# Nanobody swaps against a Flavobacterium DUF7674 domain-containing protein

Target, the DUF7674 domain-containing protein: METKIKKTITEWLPEALQNSDTNGANDYQMLHAVSDYCLSLLDNAANTDKVTEAFKVVNMLYQEEHAYTRHCIENEFICNLIENSAAIRLKQYLNLMPQPLKEAFIKTLIEL

Starting nanobody, numbered sequentially along the chain: QVQLVESGGGSVQAGGSLRLSCAASGVNSVNVRWGWFRQAPGKQREFVAAIIDLIGQPYYADSVKGRFTITRDNAKNTMYLQMDSLKPEDTAVYYCNALVEDPSGRVLAYWGQGTQVTVSS

In silico complex, binder last:
């Protein structure tokens, strides 16, 4: 039984899954893997396009009108970025995020 | 170890004003988010106001916009919440909260013990 979260990440962001054990992973673990992928990339400016692409895919999922999906993204994707990034990187993420995801990021910073 | 200590709570009649303070110790500066939450009896804790350094502007809950003002004094490592035009609905325990980047680059949350604000009609 494959969720839209798992299907979308598998189809559009296969590189995010290469360094993570996603065998049997649930939606939270899949989003956590994408978050870890983004964390690993911003040490090198050459990877900005890859991070931007990941943010676009996550933003597509966020705009689905399902509260479950939005909560998964906020709790696993966004919280992991905030908790494991230096403050300067958080500013970089905001600059790269599409507007709906950016608003979710700010909401999460307010509510954490 | 980071500690947050609130002060300035008390009782006031509707229409009155109070100023809350939150002094931070054990850290040179609060550098991610510094803000106030409140919890009324029988209700969930709710956001009131915050300064988010990444964005450089204050944010307010809709219920307090125009009445409350959040500021900080970096020299004293203290944040303030000026509360004007107080209403009985503002009665709650007010909690100071900070997100602070530690030396390893992790962002951690800290909470104060809370200060009671009571607004009578």
């Amino acid at each position: 039984m494959e969720t839209k979260i798992k299907k979308t990440i598998t189809e559009w962001l296969p590189e995010a899954l290469q360094n993570s054990d996603t065998n049997g992973a649930n939606d939270y673990q899949m989003l956590h893997a994408v978050s870890d992928y983004c964390l690993s990339l911003l040490d090198n400016a050459a990877n900005t396009d890859k991070v931007t692409e990941a943010f676009k895919v996550v933003n597509m999922l966020y705009q689905e009108e399902h509260a479950y999906t939005r909560h998964c993204i906020e709790n696993e994707f966004i919280c992991n970025l905030i908790e494991n990034s230096a403050a300067i990187r958080l500013k970089q993420y905001l600059n790269l995020m599409p507007q709906p995801l950016k608003e979710a990021f700010i909401k999460t910073l307010i509510e954490l | 170890q980071v500690q947050l200590v609130e002060s300035g709570g008390g009782s006031v009649q509707a229409g009155g004003s109070l100023r809350l303070s939150c002094a931070a110790s054990g850290v040179n500066s609060v550098n991610v988010r510094w803000g106030w939450f409140r919890q009324a009896p029988g209700k969930q804790r709710e956001f009131v106001a915050a300064i988010i350094d990444l964005i450089g502007q204050p944010y307010y809950a809709d219920s307090v916009k125009g009445r409350f003002t959040i500021t900080r004094d970096n020299a004293k490592n203290t944040m303030y919440l000026q509360m004007d035009s107080l209403k009985p609905e503002d009665t709650a325990v007010y909690y100071c909260n900070a997100l602070v980047e530690d030396p390893s680059g992790r962002v951690l949350a800290y909470w104060g013990q809370g200060t009671q604000v009571t607004v009578s009609s």

All structures and outcomes below are computed predictions, not assay measurements.

## 1. N97E and L99A

What the N97E/L99A variant does to predicted binding, relative to the starting nanobody, is reduce it. In CDR3, L99 originally packs on the target's C-terminal L112, which N97 grazes. The variant has no reliable pose. Lost hydrophobic contact or a negative charge near the target's terminus could be responsible.

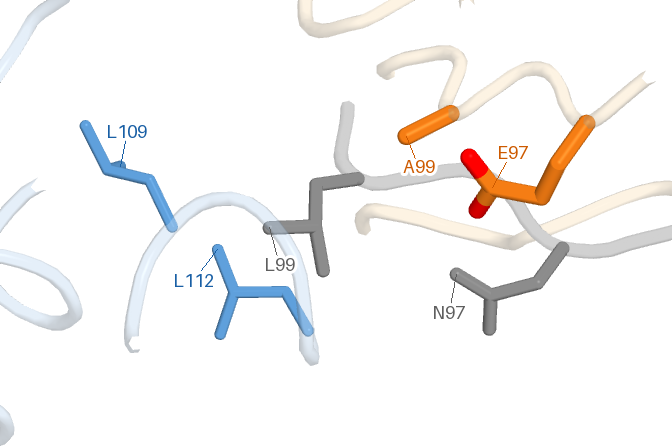
N97E and L99A near target L109 and L112, with old side chains gray, new ones orange and target residues blue. Dashes in these pictures mark polar contacts in a single prediction; the text follows the consensus of the predictions, so the two can differ.

## 2. R33Y

When R33Y is introduced, predicted binding probably declines. R33 in CDR1 hydrogen-bonds to the backbone of target L109, I110 and L112 and packs against I110. The variant cannot be placed confidently, but a neutral, rigid tyrosine seems ill suited to bridging several backbone oxygens.

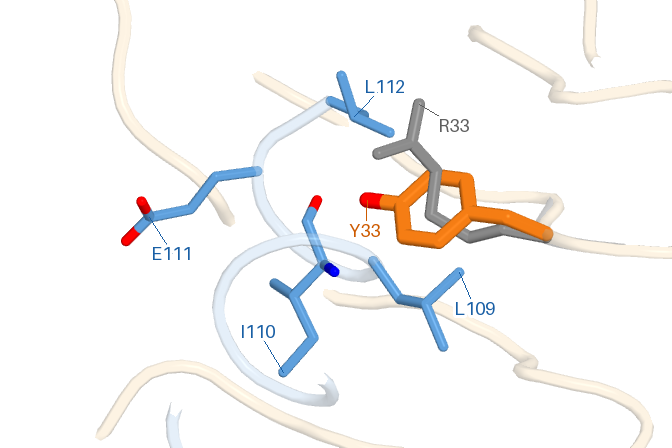
R33Y, laid onto the earlier pose, beside target L109 to L112.

## 3. V107L

The V107L swap seems to do nothing for modelled binding. In CDR3, valine brushes target I82, E83 and S85, while leucine brushes I82 and L90. The extra length yields no firm contact, and the starting nanobody remains the current lead.

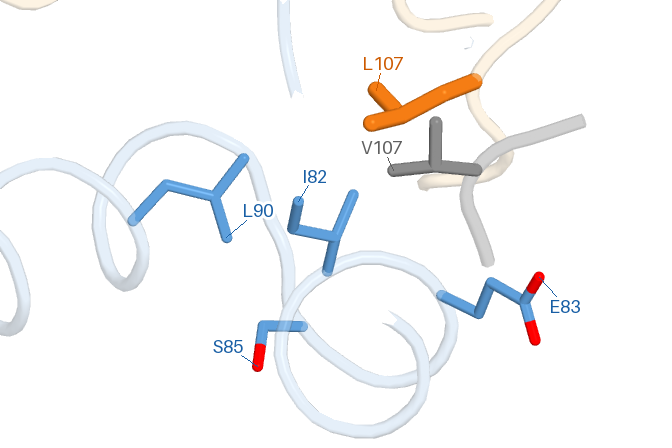
V107L near target I82, E83, S85 and L90.

## 4. R33K and R106G

The binder is changed by R33K and R106G, and a large enhancement of predicted binding follows. K33 gives up packing on target I110 but keeps the hydrogen bonds to L109, I110 and L112, and binder N97 gains one to the L112 backbone. CDR3 position 106 only skims the target around E83, before and after. A compact amine and a more flexible loop may both help, but their effects cannot be separated. Both swaps enter the current lead.

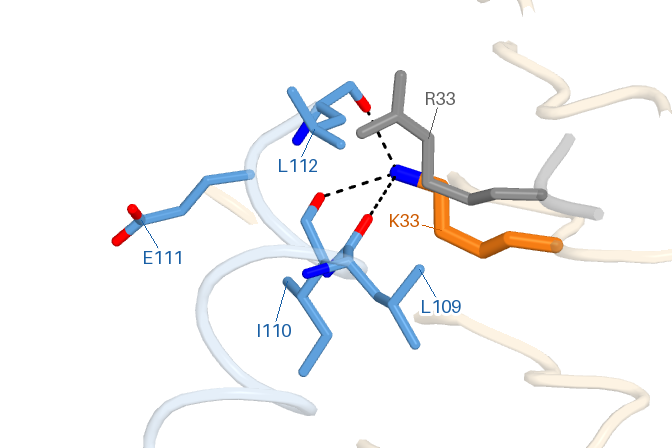
R33K beside target L109 to L112.

## 5. I55L

What I55L does to predicted binding is essentially nothing. This CDR2 residue keeps its contact with target I106 and loses L94, while binder V107 gains a backbone hydrogen bond with target E83. Either isomer appears acceptable, and I55 stays.

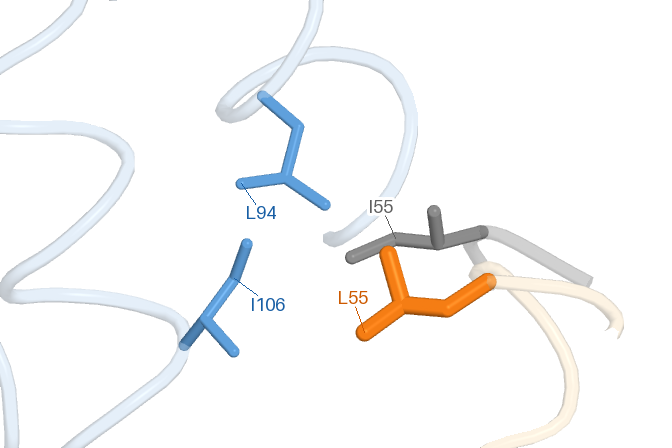
I55L near target L94 and I106.

## 6. I52V and V107T

When I52V and V107T are introduced, computed binding improves. The shorter V52 in CDR2 eases away from target L109 and I110. T107 retains valine's packing on target I82 and adds a main-chain hydrogen bond with E83 and a bond to the S85 backbone. Binder V32 also comes to rest on target L90. Threonine offers valine's shape plus a hydroxyl, which plausibly suits this partly polar site, although neither swap is tested alone. Both join the current lead.

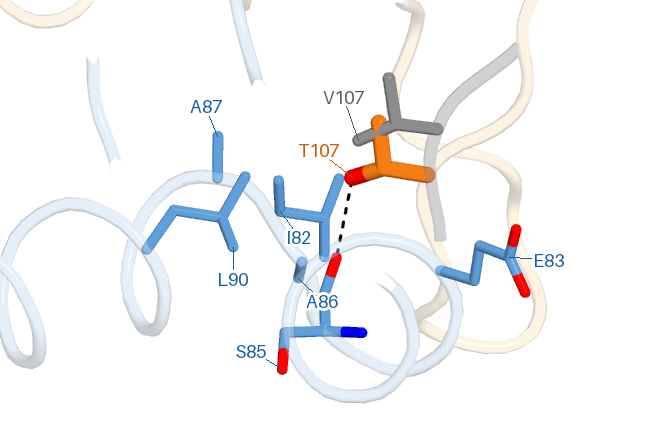
V107T near target I82, E83 and S85.

## 7. E101M

The E101M swap seems to hurt modelled binding badly. E101 in CDR3 packs on target A86 and hydrogen-bonds to the A87 backbone. Methionine lies along S85, A86 and A87 but lacks that bond, and binder V32 leaves target L90. Broader nonpolar contact apparently cannot replace the carboxylate.

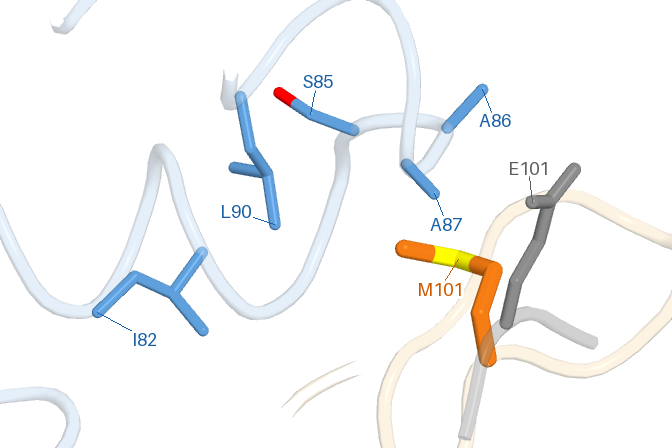
E101M near target S85, A86 and A87.

## 8. E101Y

The binder is changed by E101Y, and predicted binding is impaired. Tyrosine packs on target S85 and A86, again without the bond to A87. Despite gains elsewhere, binder G105 loses its backbone hydrogen bond with target A86. Both replacements suggest that position 101 needs a well-placed hydrogen-bond acceptor.

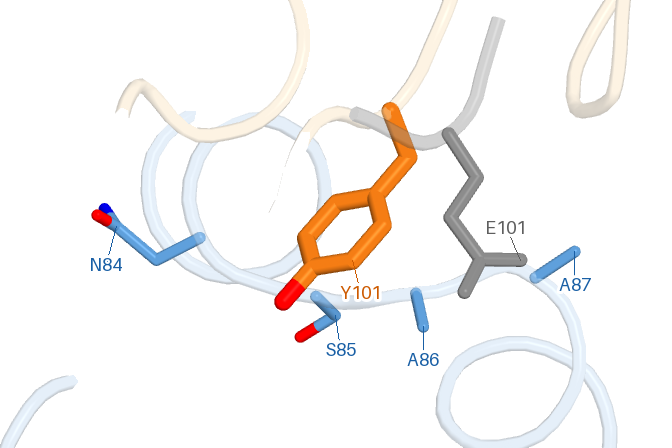
E101Y beside target N84 to A87.

## 9. I55L and Y59L

What the I55L/Y59L variant does to predicted binding is reduce it sharply. Position 55 still touches target I106. Y59, also in CDR2, spans target I106 and I110, whereas leucine reaches only I110. Because I55L was neutral in an earlier lead, loss of the broad aromatic ring is the likelier cause.

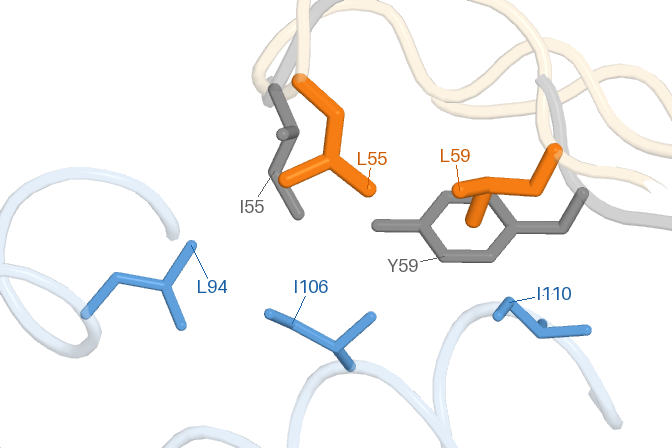
I55L and Y59L near target L94, I106 and I110.

## 10. G105L

When G105L is introduced, computed binding declines steeply. G105 in CDR3 forms a main-chain hydrogen bond with target A86, while leucine loses it and merely grazes E83. Glycine may permit a backbone shape or close approach that leucine cannot.

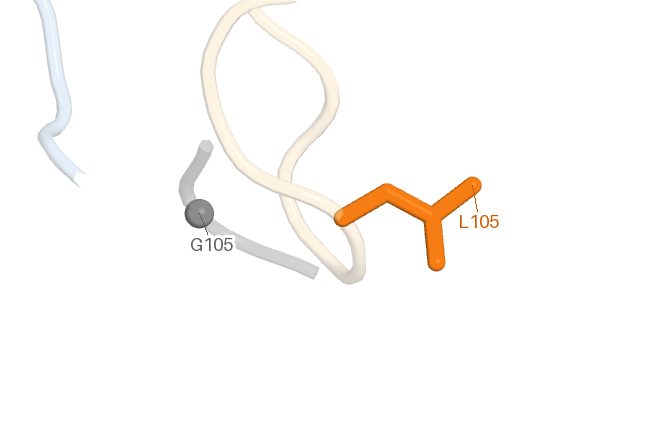
G105L, with the old binder laid onto the new pose and no target residue close enough to draw.

## 11. V52N and G106M

The V52N and G106M swaps seem to hurt predicted binding greatly. In the current lead, V52 lightly touches target L109 and I110, and G106 skirts E83 to S85. No dependable pose emerges for the variant. A polar amide beside a hydrophobic patch could be at fault, as could bulk against the target's loop.

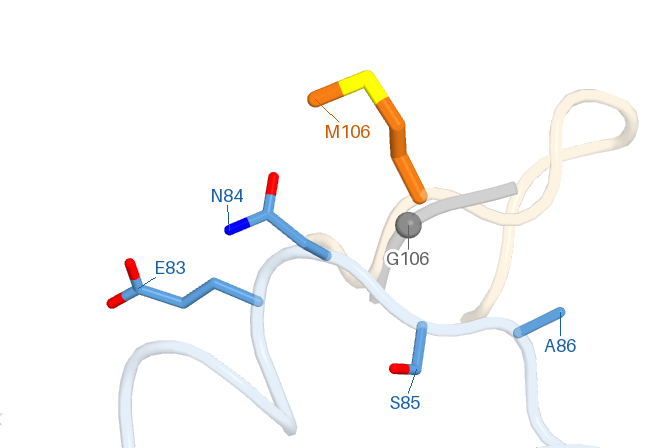
G106M, laid onto the earlier pose, beside target E83 to A86.

## 12. D53V

The binder is changed by D53V, and predicted binding is enhanced. Neither side chain at this CDR2 position steadily contacts the target, so the effect appears indirect. Binder A50 now packs on target I110, L54 adds target A87, and G105 gains a backbone hydrogen bond with target S85. Removing the charge may help CDR2 settle on a hydrophobic surface. V53 is kept in the current lead.

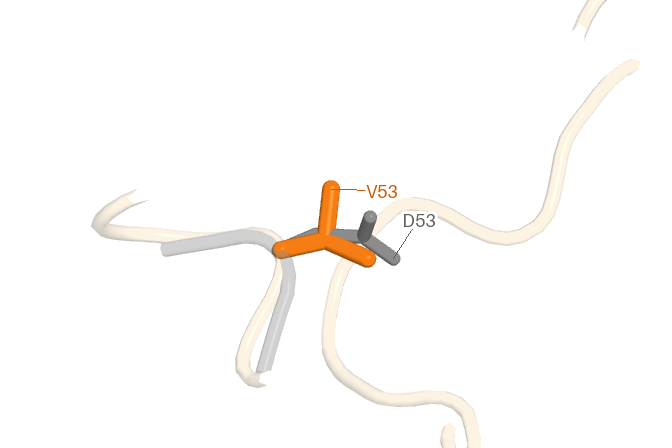
D53V, with no target residue close enough to draw.

## 13. L54I and G106L

What the L54I/G106L variant does to modelled binding is reduce it. I54 in CDR2 keeps leucine's contacts with target A87, L90, K91 and L94. L106 presses on target N84, while the bond between binder G105 and target S85 disappears, as does the contact of binder V32 with target A87. This hints at crowding around position 106.

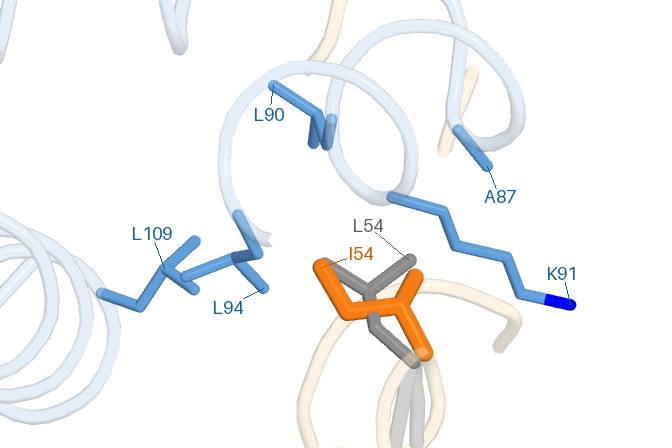
L54I near target A87, L90, K91 and L94.

## 14. Y59I and T107F

When Y59I and T107F are introduced, predicted binding falls markedly. I59 holds target I110 but loses I106, as leucine did. F107 packs on target I82, A87 and L90 but forfeits the hydrogen bonds to E83 and S85. Binder V32 loses both A87 and L90, perhaps displaced by the ring. Either swap could account for the drop.

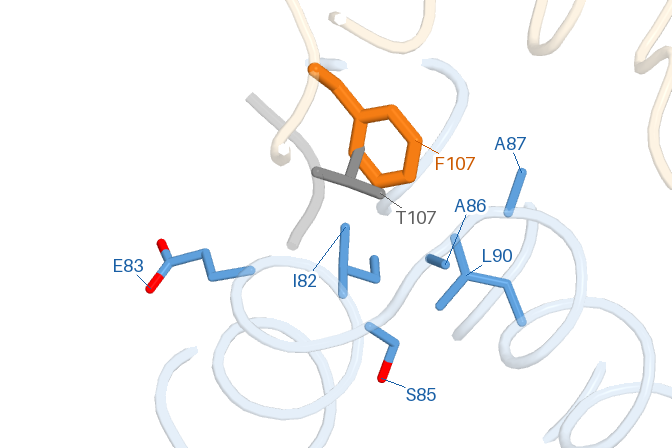
T107F near target I82, E83, S85, A87 and L90.

## 15. N31I and K33R

The N31I and K33R swaps seem to hurt computed binding severely. In CDR1, I31 loses asparagine's faint contact with target A87. R33 keeps lysine's hydrogen bonds and packs on target I110, but binder N97 no longer bonds to target L112, and A50 and L99 each lose a contact. The N97 bond first appeared alongside K33, so lysine may leave its neighbours more room, though N31I could also contribute.

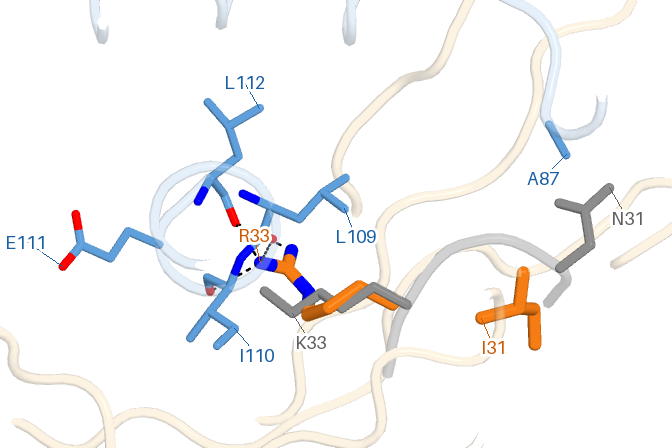
N31I and K33R near target A87 and L109 to L112.

## 16. L54I and P103S

The binder is changed by L54I and P103S, with no net effect on predicted binding. I54 again preserves the packing on target A87, L90, K91 and L94, and CDR3 position 103 makes no lasting contact either way. Neither swap is retained.

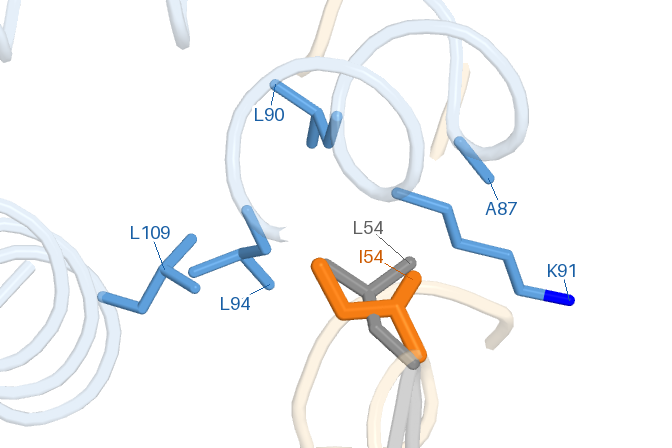
L54I against target A87, L90, K91 and L94.

## 17. P103S

What P103S alone does to predicted binding is essentially nothing, and P103 stays. Neither proline nor serine engages the target. Together with design 16, this implies that L54I is also close to neutral.

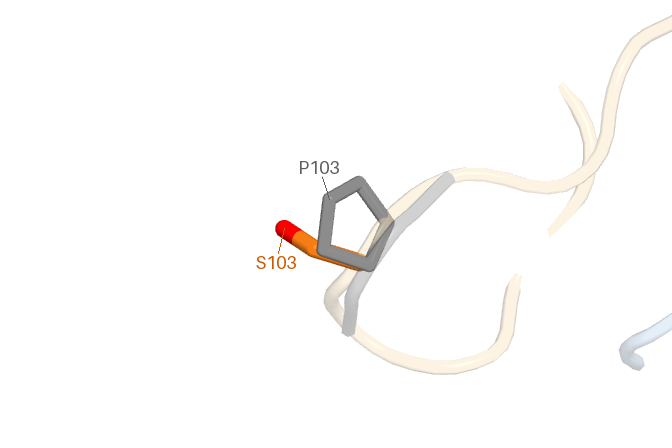
P103S, with no target residue close enough to draw.

## 18. G106L

When G106L is introduced alone, modelled binding declines. Glycine lies lightly along target I82 to A86, whereas leucine packs on N84. As in design 13, binder G105 loses its bond to target S85 and V32 leaves target A87. This swap is enough to explain that earlier decline, probably because its side chain hinders the close fit of the two backbones.

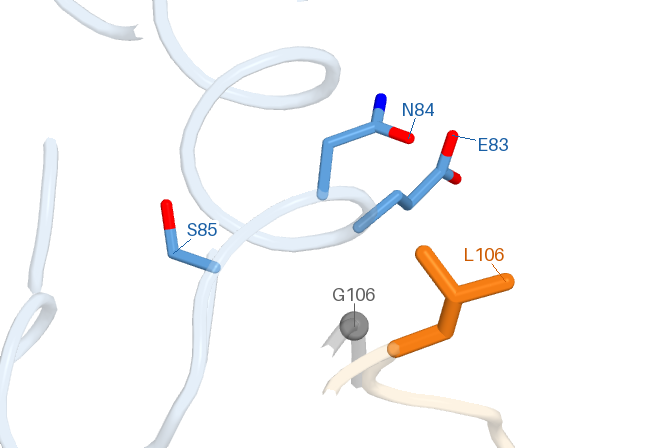
G106L near target E83, N84 and S85.

## 19. N31P and L99F

The N31P and L99F swaps seem to hurt predicted binding substantially. P31 loses the light touch on target A87. F99 keeps target L109 and L112 and adds I82, but hydrogen bonds are lost from binder K33 to target L109 and from G105 to target S85. The ring may be too large, or proline may distort CDR1.

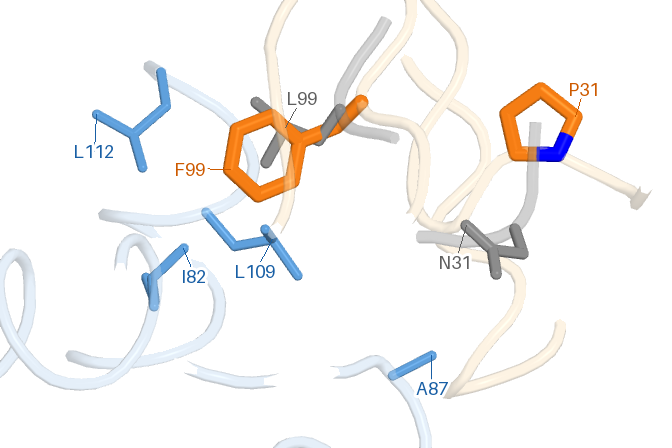
N31P and L99F near target I82, A87, L109 and L112.

## The final design

The best design overall is design 12, carrying R33K, I52V, D53V, R106G and V107T. It has a confidently modelled interface and is predicted to bind far better than the starting nanobody.

Final sequence: QVQLVESGGGSVQAGGSLRLSCAASGVNSVNVKWGWFRQAPGKQREFVAAIVVLIGQPYYADSVKGRFTITRDNAKNTMYLQMDSLKPEDTAVYYCNALVEDPSGGTLAYWGQGTQVTVSS

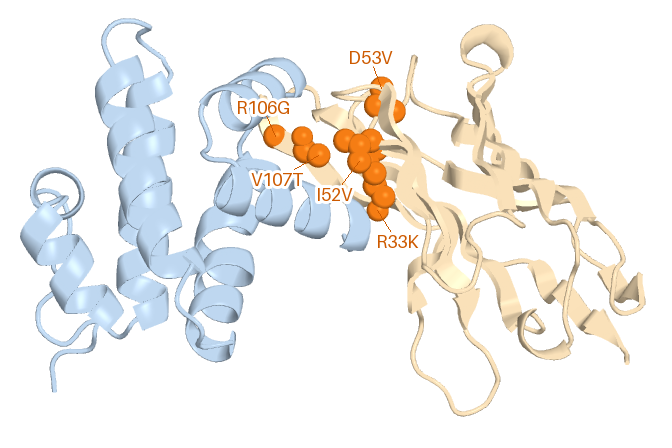
The final complex, with the target pale blue, the binder pale orange and the changed side chains as orange spheres.

## What this target wants from a binder

The predictions favor hydrogen bonds to two stretches of target backbone. At the C-terminus, binder K33 bonds to target L109, I110 and L112, and N97 to L112. Along target E83 to A87, the predictions favor a carboxylate at binder position 101, glycines at 105 and 106, and a small polar side chain such as threonine at 107.

The hydrophobic surface between them calls for well-sized nonpolar partners. Binder V32 and L54 cover target A87 and L90, Y59 spans I106 and I110, F47 and A50 also meet I110, and L99 rests on L109 and L112. Leucine and isoleucine appear interchangeable at binder positions 54 and 55, position 103 tolerates serine, and valine is preferred to aspartate at 53 despite making no steady contact.

The predictions argue against bulk at binder positions 105 and 106, against replacing E101 with methionine or tyrosine, and probably against tyrosine at 33. Designs that shrink Y59 or put phenylalanine at 99 or 107 also fare poorly, though each carries a second swap. Extra packing is generally disfavored when it costs a hydrogen bond to the target's backbone.